# Side-chain changes in a minibinder against a RidA family protein

Target, a RidA family protein: MNQSTTTETANLIEVRTEDAPAPVGPYSQAIRIHPGQGEASGGLVFVSGQIPLDPKTAKLVVGEIEDETRQVLANLKAVLEASGASLASVVKATVYLTDMSLFPRVNAIYAEAFDSDPAPARATVEVSALPLGAHVEIDAIARC

Starting minibinder: DRLERFERAYRDLVRAARRVAGDEGFERYRRYYEFLRRAALHALRDIDEAARAGDEERLRRARDFAADVYGSLLSLYRRQRRRR

Predicted starting complex, target first:
Amino acid sequence: MNQSTTTETANLIEVRTEDAPAPVGPYSQAIRIHPGQGEASGGLVFVSGQIPLDPKTAKLVVGEIEDETRQVLANLKAVLEASGASLASVVKATVYLTDMSLFPRVNAIYAEAFDSDPAPARATVEVSALPLGAHVEIDAIARC
Amino acid sequence: DRLERFERAYRDLVRAARRVAGDEGFERYRRYYEFLRRAALHALRDIDEAARAGDEERLRRARDFAADVYGSLLSLYRRQRRRR
Repeated sequence: MNQSTTTETANLIEVRTEDAPAPVGPYSQAIRIHPGQGEASGGLVFVSGQIPLDPKTAKLVVGEIEDETRQVLANLKAVLEASGASLASVVKATVYLTDMSLFPRVNAIYAEAFDSDPAPARATVEVSALPLGAHVEIDAIARC
Repeated sequence: DRLERFERAYRDLVRAARRVAGDEGFERYRRYYEFLRRAALHALRDIDEAARAGDEERLRRARDFAADVYGSLLSLYRRQRRRR
């Protein structure tokens, strides 16, 4: 059954908040882990990719890419804060776009949200599609 | 009507969830159930609209999303059942 007696599986904590969209699929909004034991913070939070669903209406935001990006970042912020993290504690973000020509407009909003020093590591990629016809999705890894 | 069938199935699911988790256990996830209900209704309406428009790509996306929402509702229920 269990092959290891030194596992740290008890250190995986599901993060849940009603201030971001409920998971639509077999995933958690975020998972918080600790690098070992100890009571001090120092863990990491892995936040699922956020699309511009409004957590109150369950509708995709209708509007410009800026409106989509703001909702994505609001959802991400809500999950991070429920995790004991913040946008300021993000160390890695991945931006998924359905059209790379949108990047400068998305980046302008992104830069307002991630204005820490040093800035988080980042990847930006173009994908064929995102759920519900969304044009932007962002996930993050943060310290908590 | 697919909306009516969904609403009936949803009410049955919530009733079952309240039974297995108790009121407090259900309340912990109530807003998730409500979000998923709204998401399902939007997806089902989108299916009807896409079919009427003959928009096959939109129809495919709406059906896939509805399936994911349904799976999430069942997963949430099964999760609450296991905790009992």

All structures and binding outcomes described here were computed predictions, and none was measured.

## F35M

F35M was predicted to be very harmful relative to the starting design, which served as the first reference. In the binder's second helix, Phe35 had rested against target loop residues Pro21, Ala22, Pro55 and Ala58. With methionine, the complex could not be modelled reliably. A flexible chain was probably a poor substitute for a broad, rigid ring on this nonpolar patch.

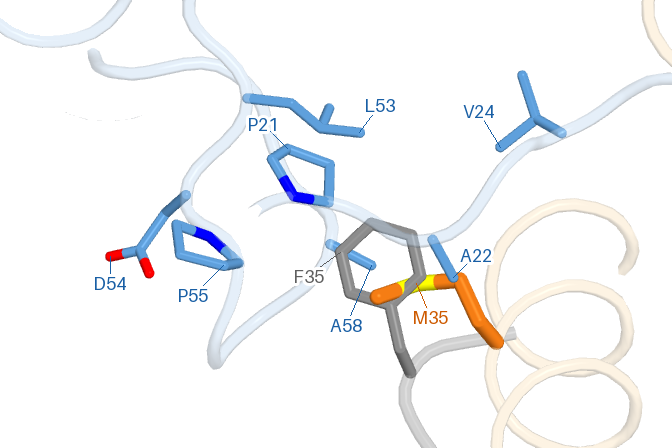
F35M near target Pro21, Ala22, Pro55 and Ala58, with the old side chain in gray, the new one in orange and target residues in blue. Here and below, any dashes link polar atoms that lie close in one sampled model; the discussion ignores those that don't recur across predictions.

## H42L

With H42L, the modelled interaction became much weaker. His42, further along the same binder helix, had formed a hydrogen bond to the backbone of target Thr57 and lain against target Ala58 and Lys59. The leucine variant had no dependable placement on the target. Leucine's side chain cannot form hydrogen bonds, which suggested that this loop needed a polar partner.

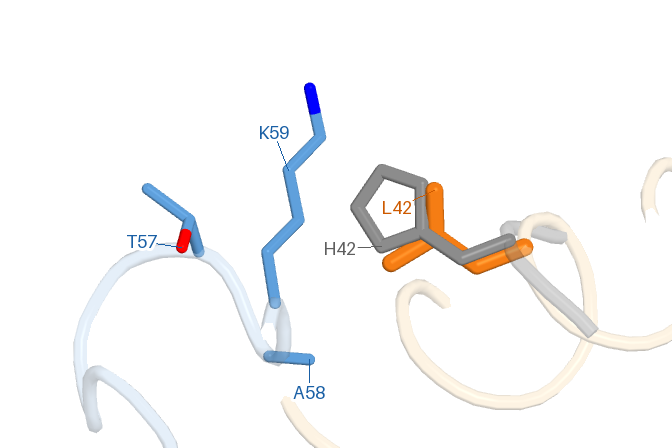
H42L beside target Thr57, Ala58 and Lys59.

## R38Y

R38Y was far inferior to the reference by the score. Binder Arg38, in the second helix, had leaned on target Thr57, whereas tyrosine left the binding arrangement uncertain. A stiff, neutral ring may have been unable to follow the loop as the long, flexible arginine did.

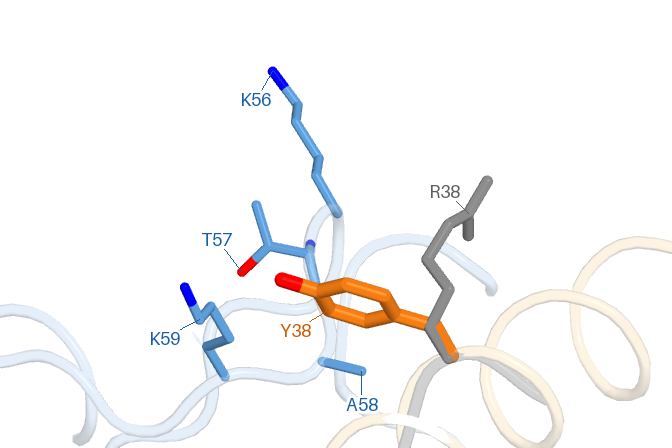
R38Y, overlaid on the reference pose, with target Lys56, Thr57, Ala58 and Lys59.

## L36K

The modelled interface deteriorated with L36K. Leu36, in the binder's second helix, had only grazed target Ala22, Pro23 and Val24, while lysine formed a hydrogen bond to the Pro23 backbone. Binder Tyr29 gained a hydrogen bond to target Arg16, and binder Phe35 and Ser72 came against target Val24. However, binder Arg28 lost its backbone hydrogen bond with target Arg16, and Ser72 lost its bond to the backbone of target Gly25. These losses, or the cost of placing a charge in nonpolar surroundings, may have outweighed the gains.

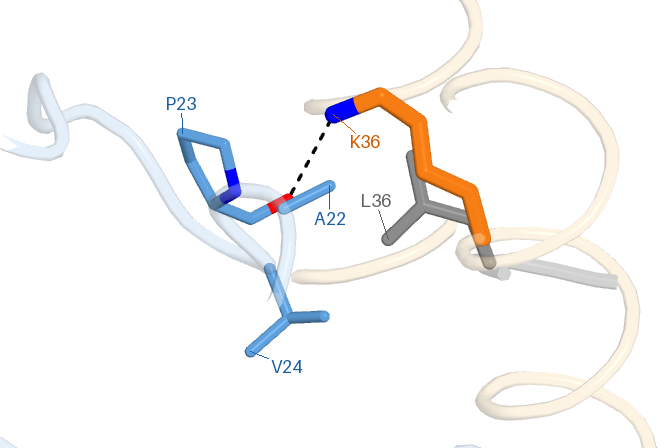
L36K next to target Ala22, Pro23 and Val24.

## Y32M

Y32M was predicted to be harmless but brought no clear benefit, so the reference was retained. Tyr32, in the binder's second helix, had touched target Arg16, Ala22 and Pro23 and formed hydrogen bonds to target Gln29 and the Thr17 backbone. Methionine kept only the Arg16 and Ala22 contacts, while binder Asp68 newly met target Gly25. The tyrosine's hydrogen bonds therefore appeared to contribute little overall.

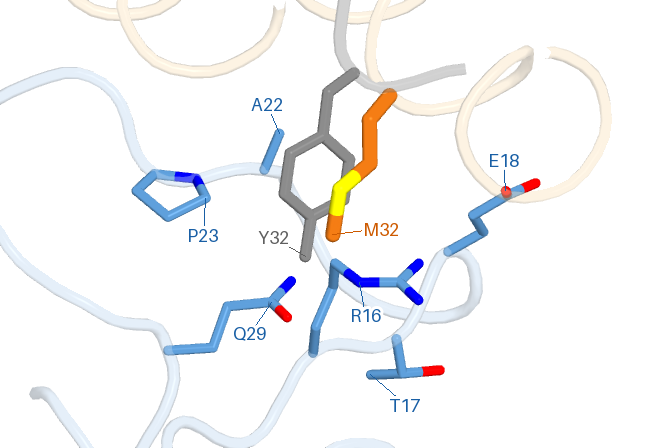
Y32M among target Arg16, Thr17, Ala22, Pro23 and Gln29.

## Y32F

Y32F was predicted to strengthen binding and became the new reference. Phenylalanine preserved the tyrosine's contacts with target Arg16, Ala22 and Pro23, and it rested against target Gln29 with both hydrogen bonds gone. A partly buried hydroxyl must shed water, and its new bonds do not always repay that cost. One reading was that methionine avoided this cost but gave up the ring's fit, whereas phenylalanine had both advantages.

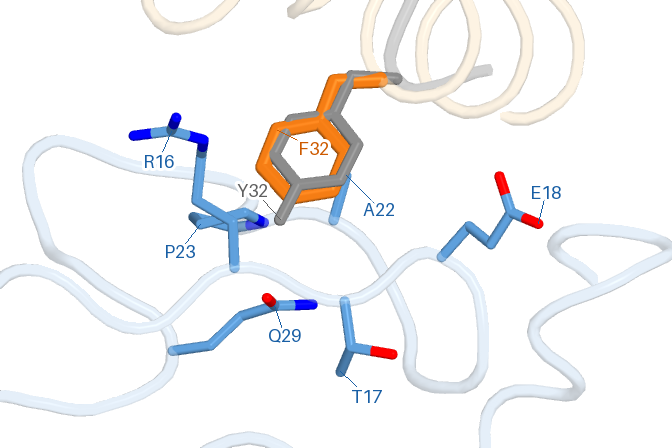
Y32F surrounded by target Arg16, Thr17, Ala22, Pro23 and Gln29.

## H42N

The modelled interface improved when H42N was added to Y32F, and this variant took over as the reference. Asparagine retained the histidine's hydrogen bond to the target Thr57 backbone and its contact with target Lys59, and added a bond to the Ala58 backbone. Elsewhere, binder Tyr29 gained a hydrogen bond to target Glu14, and binder Ser72 met target Val24. Taken with the leucine result, this suggested that a compact polar group suited the loop's exposed backbone.

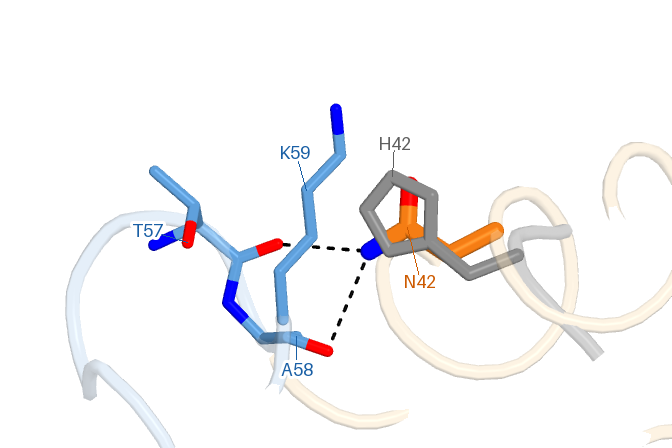
H42N alongside target Thr57, Ala58 and Lys59.

## A39L

A39L was predicted to weaken binding sharply. Ala39, in the binder's second helix, had made only slight contact with target Ala58, while leucine reached both Ala58 and Val24. At the same time, binder Arg28 lost its contact with target Arg16, binder Tyr29 its hydrogen bond to target Glu14, and binder Arg38 its bond to the target Lys56 backbone. Losses spread along the helix suggested that the added bulk kept it from seating properly.

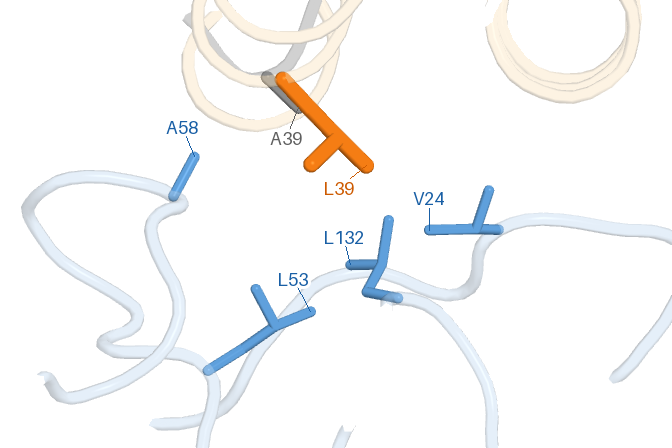
A39L with target Val24, Leu53, Ala58 and Leu132.

## R79H

R79H gave a weaker modelled interaction. Arg79, in the binder's third helix, had formed a salt bridge with Glu14 on a target strand, but histidine held no lasting contact with the target. Binder Tyr29 also lost its hydrogen bond to Glu14, and binder Arg61 and Ser72 separated from target Leu132 and Val24, respectively. Being shorter and mostly neutral, histidine probably lacked the reach and charge to engage the glutamate.

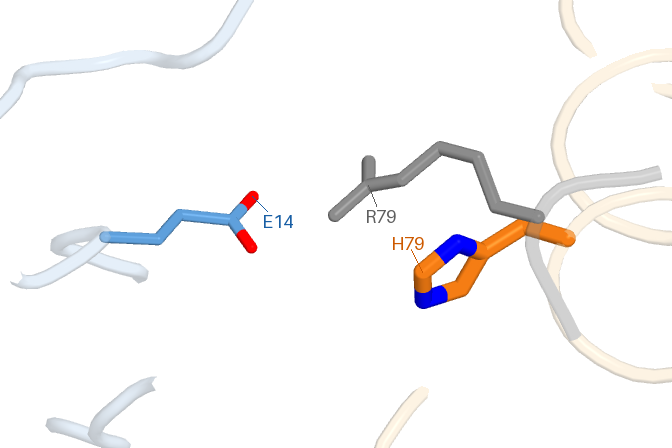
R79H opposite target Glu14.

## R31H

R31H was superior by the score and joined Y32F/H42N in the reference. Arg31, in the binder's second helix, had lain against target Glu18 and formed a salt bridge with it. Histidine kept the contact without the salt bridge, and binder Arg38 gained a hydrogen bond to the backbone of target Pro55. Salt bridges exposed to water are often worth little, and the helix may have settled more favorably, although the local contacts alone did not explain the gain.

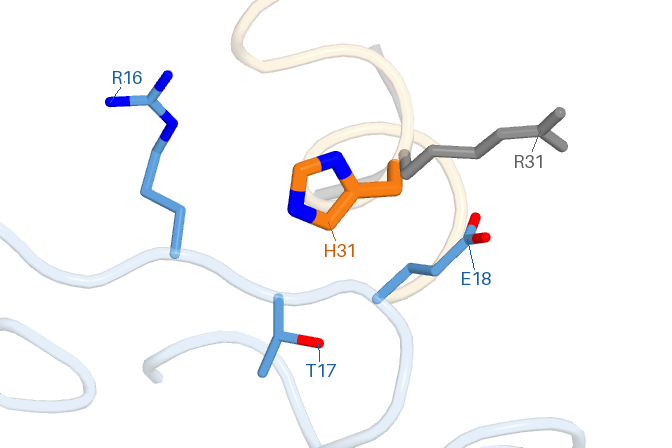
R31H near target Arg16, Thr17 and Glu18.

## A39Q

A39Q made the modelled interface deteriorate severely. Where alanine had just brushed target Ala58, glutamine pressed against that residue and formed a hydrogen bond to its backbone. Binder Arg61, however, lost contact with target Leu132. Because a polar and a nonpolar replacement both fared badly despite adding contacts, size was the likely problem at binder position 39.

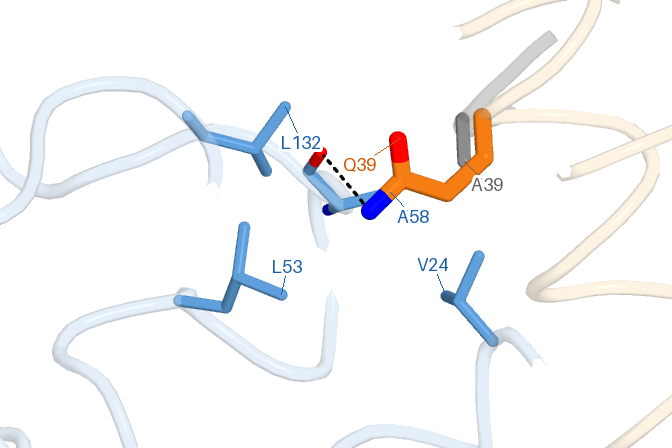
A39Q with target Val24, Leu53, Ala58 and Leu132.

## R38D

Predicted binding fell steeply with R38D. In the reference, binder Arg38 formed hydrogen bonds to the backbone of target Pro55 and Lys56; with aspartate, no reliable complex emerged. Aspartate is short and cannot donate hydrogen bonds to backbone carbonyls. Together with the tyrosine result, this pointed to a need for a long, flexible donor, possibly one with a positive charge.

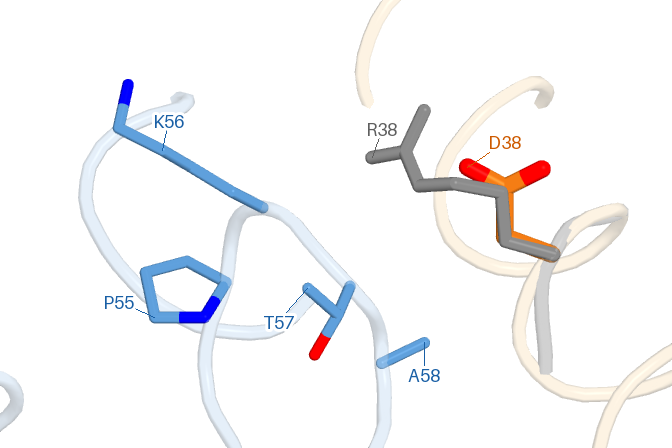
R38D, superimposed on the reference pose, with target Pro55, Lys56, Thr57 and Ala58.

## F35L

F35L was predicted to be highly harmful. Binder Phe35 still spanned target Pro21, Ala22, Pro55 and Ala58 in the reference, and leucine left the binder without a well-defined position. As with methionine, nonpolar character alone seemed insufficient. Aromatic faces stack well against proline rings, an interaction that leucine could not reproduce.

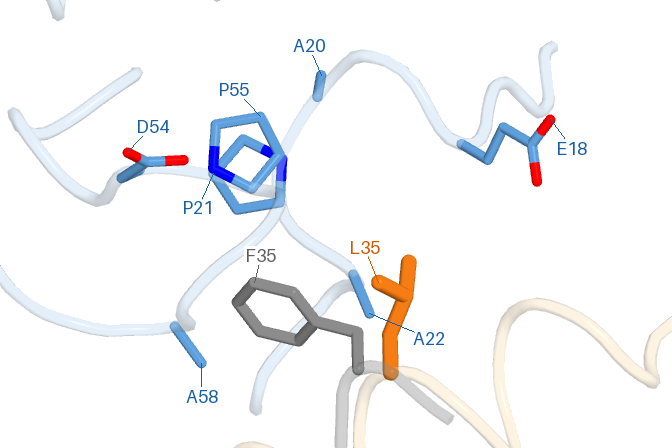
F35L facing target Pro21, Ala22, Pro55 and Ala58.

## F65Y

F65Y left the modelled interaction about as strong as before and was not carried forward. At this position in the binder's third helix, phenylalanine and tyrosine both lay against target Val24 and Leu132. Binder Arg38 gained a contact with target Lys56, while binder Arg61 lost its contact with Leu132. The ring apparently did the work in both cases, and the hydroxyl was tolerated without finding a hydrogen-bond partner on the target.

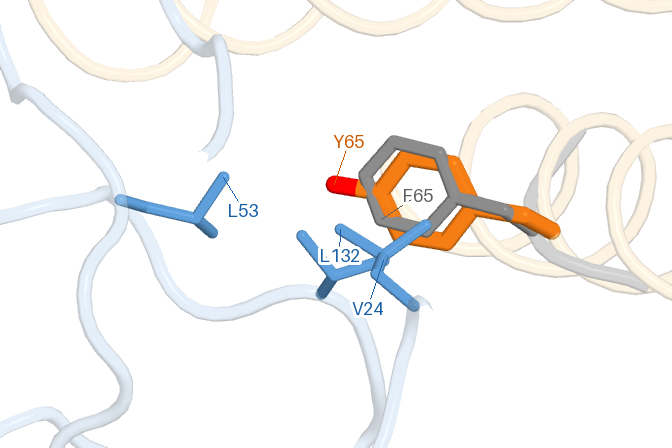
F65Y beside target Val24, Leu53 and Leu132.

## F35V

F35V was greatly inferior by the score. The phenylalanine's contacts with target Pro21, Ala22, Pro55 and Ala58 gave way to a complex too uncertain to interpret. Valine was probably too small to bridge the two loops, and its branching near the backbone is also unfavorable in a helix. Like methionine and leucine, it lacked the flat ring that this site appeared to require.

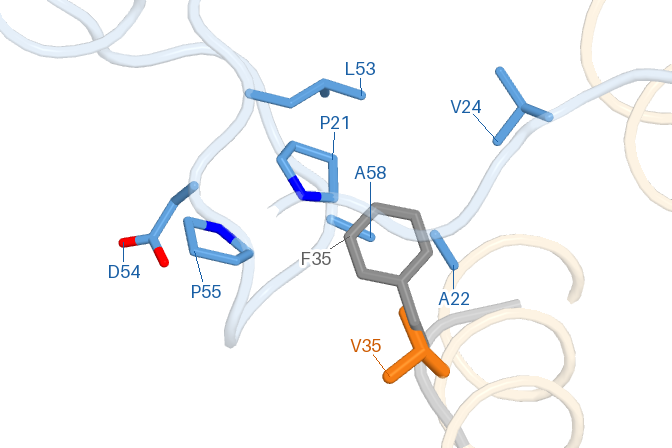
F35V near target Pro21, Ala22, Pro55 and Ala58.

## H31D

H31D was predicted to weaken binding drastically. Binder His31 had rested on target Glu18, but the aspartate variant could not be placed with confidence. Repulsion between the two carboxylates was the likely cause. This site thus accepted arginine and favored histidine, but appeared not to tolerate a negative charge.

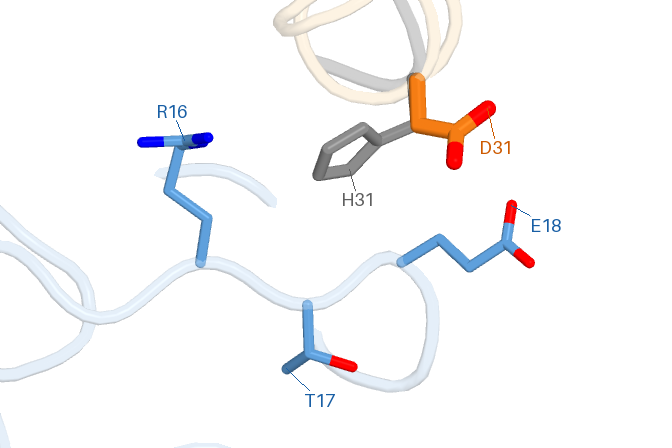
H31D, laid over the reference pose, with target Arg16, Thr17 and Glu18.

## The best design and what the target favored

The best design carried R31H/Y32F/H42N. It was far superior to the starting design by the score, and its interface was predicted with confidence.

Final minibinder: DRLERFERAYRDLVRAARRVAGDEGFERYRHFYEFLRRAALNALRDIDEAARAGDEERLRRARDFAADVYGSLLSLYRRQRRRR

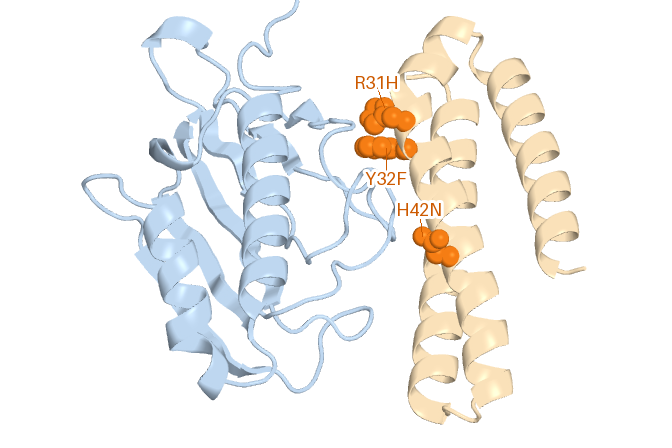
The final complex, with the target in pale blue, the binder in pale orange and the side chains changed by R31H/Y32F/H42N as orange spheres.

The predictions favored aromatic rings at the center of the interface. Binder Phe35, across target Pro21, Ala22, Pro55 and Ala58, tolerated none of the replacements tried. Binder position 32 did best with phenylalanine against target Arg16, Ala22, Pro23 and Gln29, while position 65 accepted either phenylalanine or tyrosine against target Val24 and Leu132.

Around these rings, the predictions favored well-matched polar groups. The backbone of the target loop from Pro55 to Ala58 was best served by a long donor, Arg38, and a compact amide, Asn42, on the binder. Target Glu14 favored the reach and charge of binder Arg79, whereas target Glu18 was better paired with histidine than arginine at binder position 31.

The changes to avoid, by these predictions, were non-aromatic residues at binder position 35, side chains larger than alanine at 39, lysine at 36, aspartate at 31 or 38, tyrosine at 38, leucine at 42 and histidine at 79. An added contact or hydrogen bond did not by itself improve the modelled interface, and each time it failed to do so, contacts were lost as well.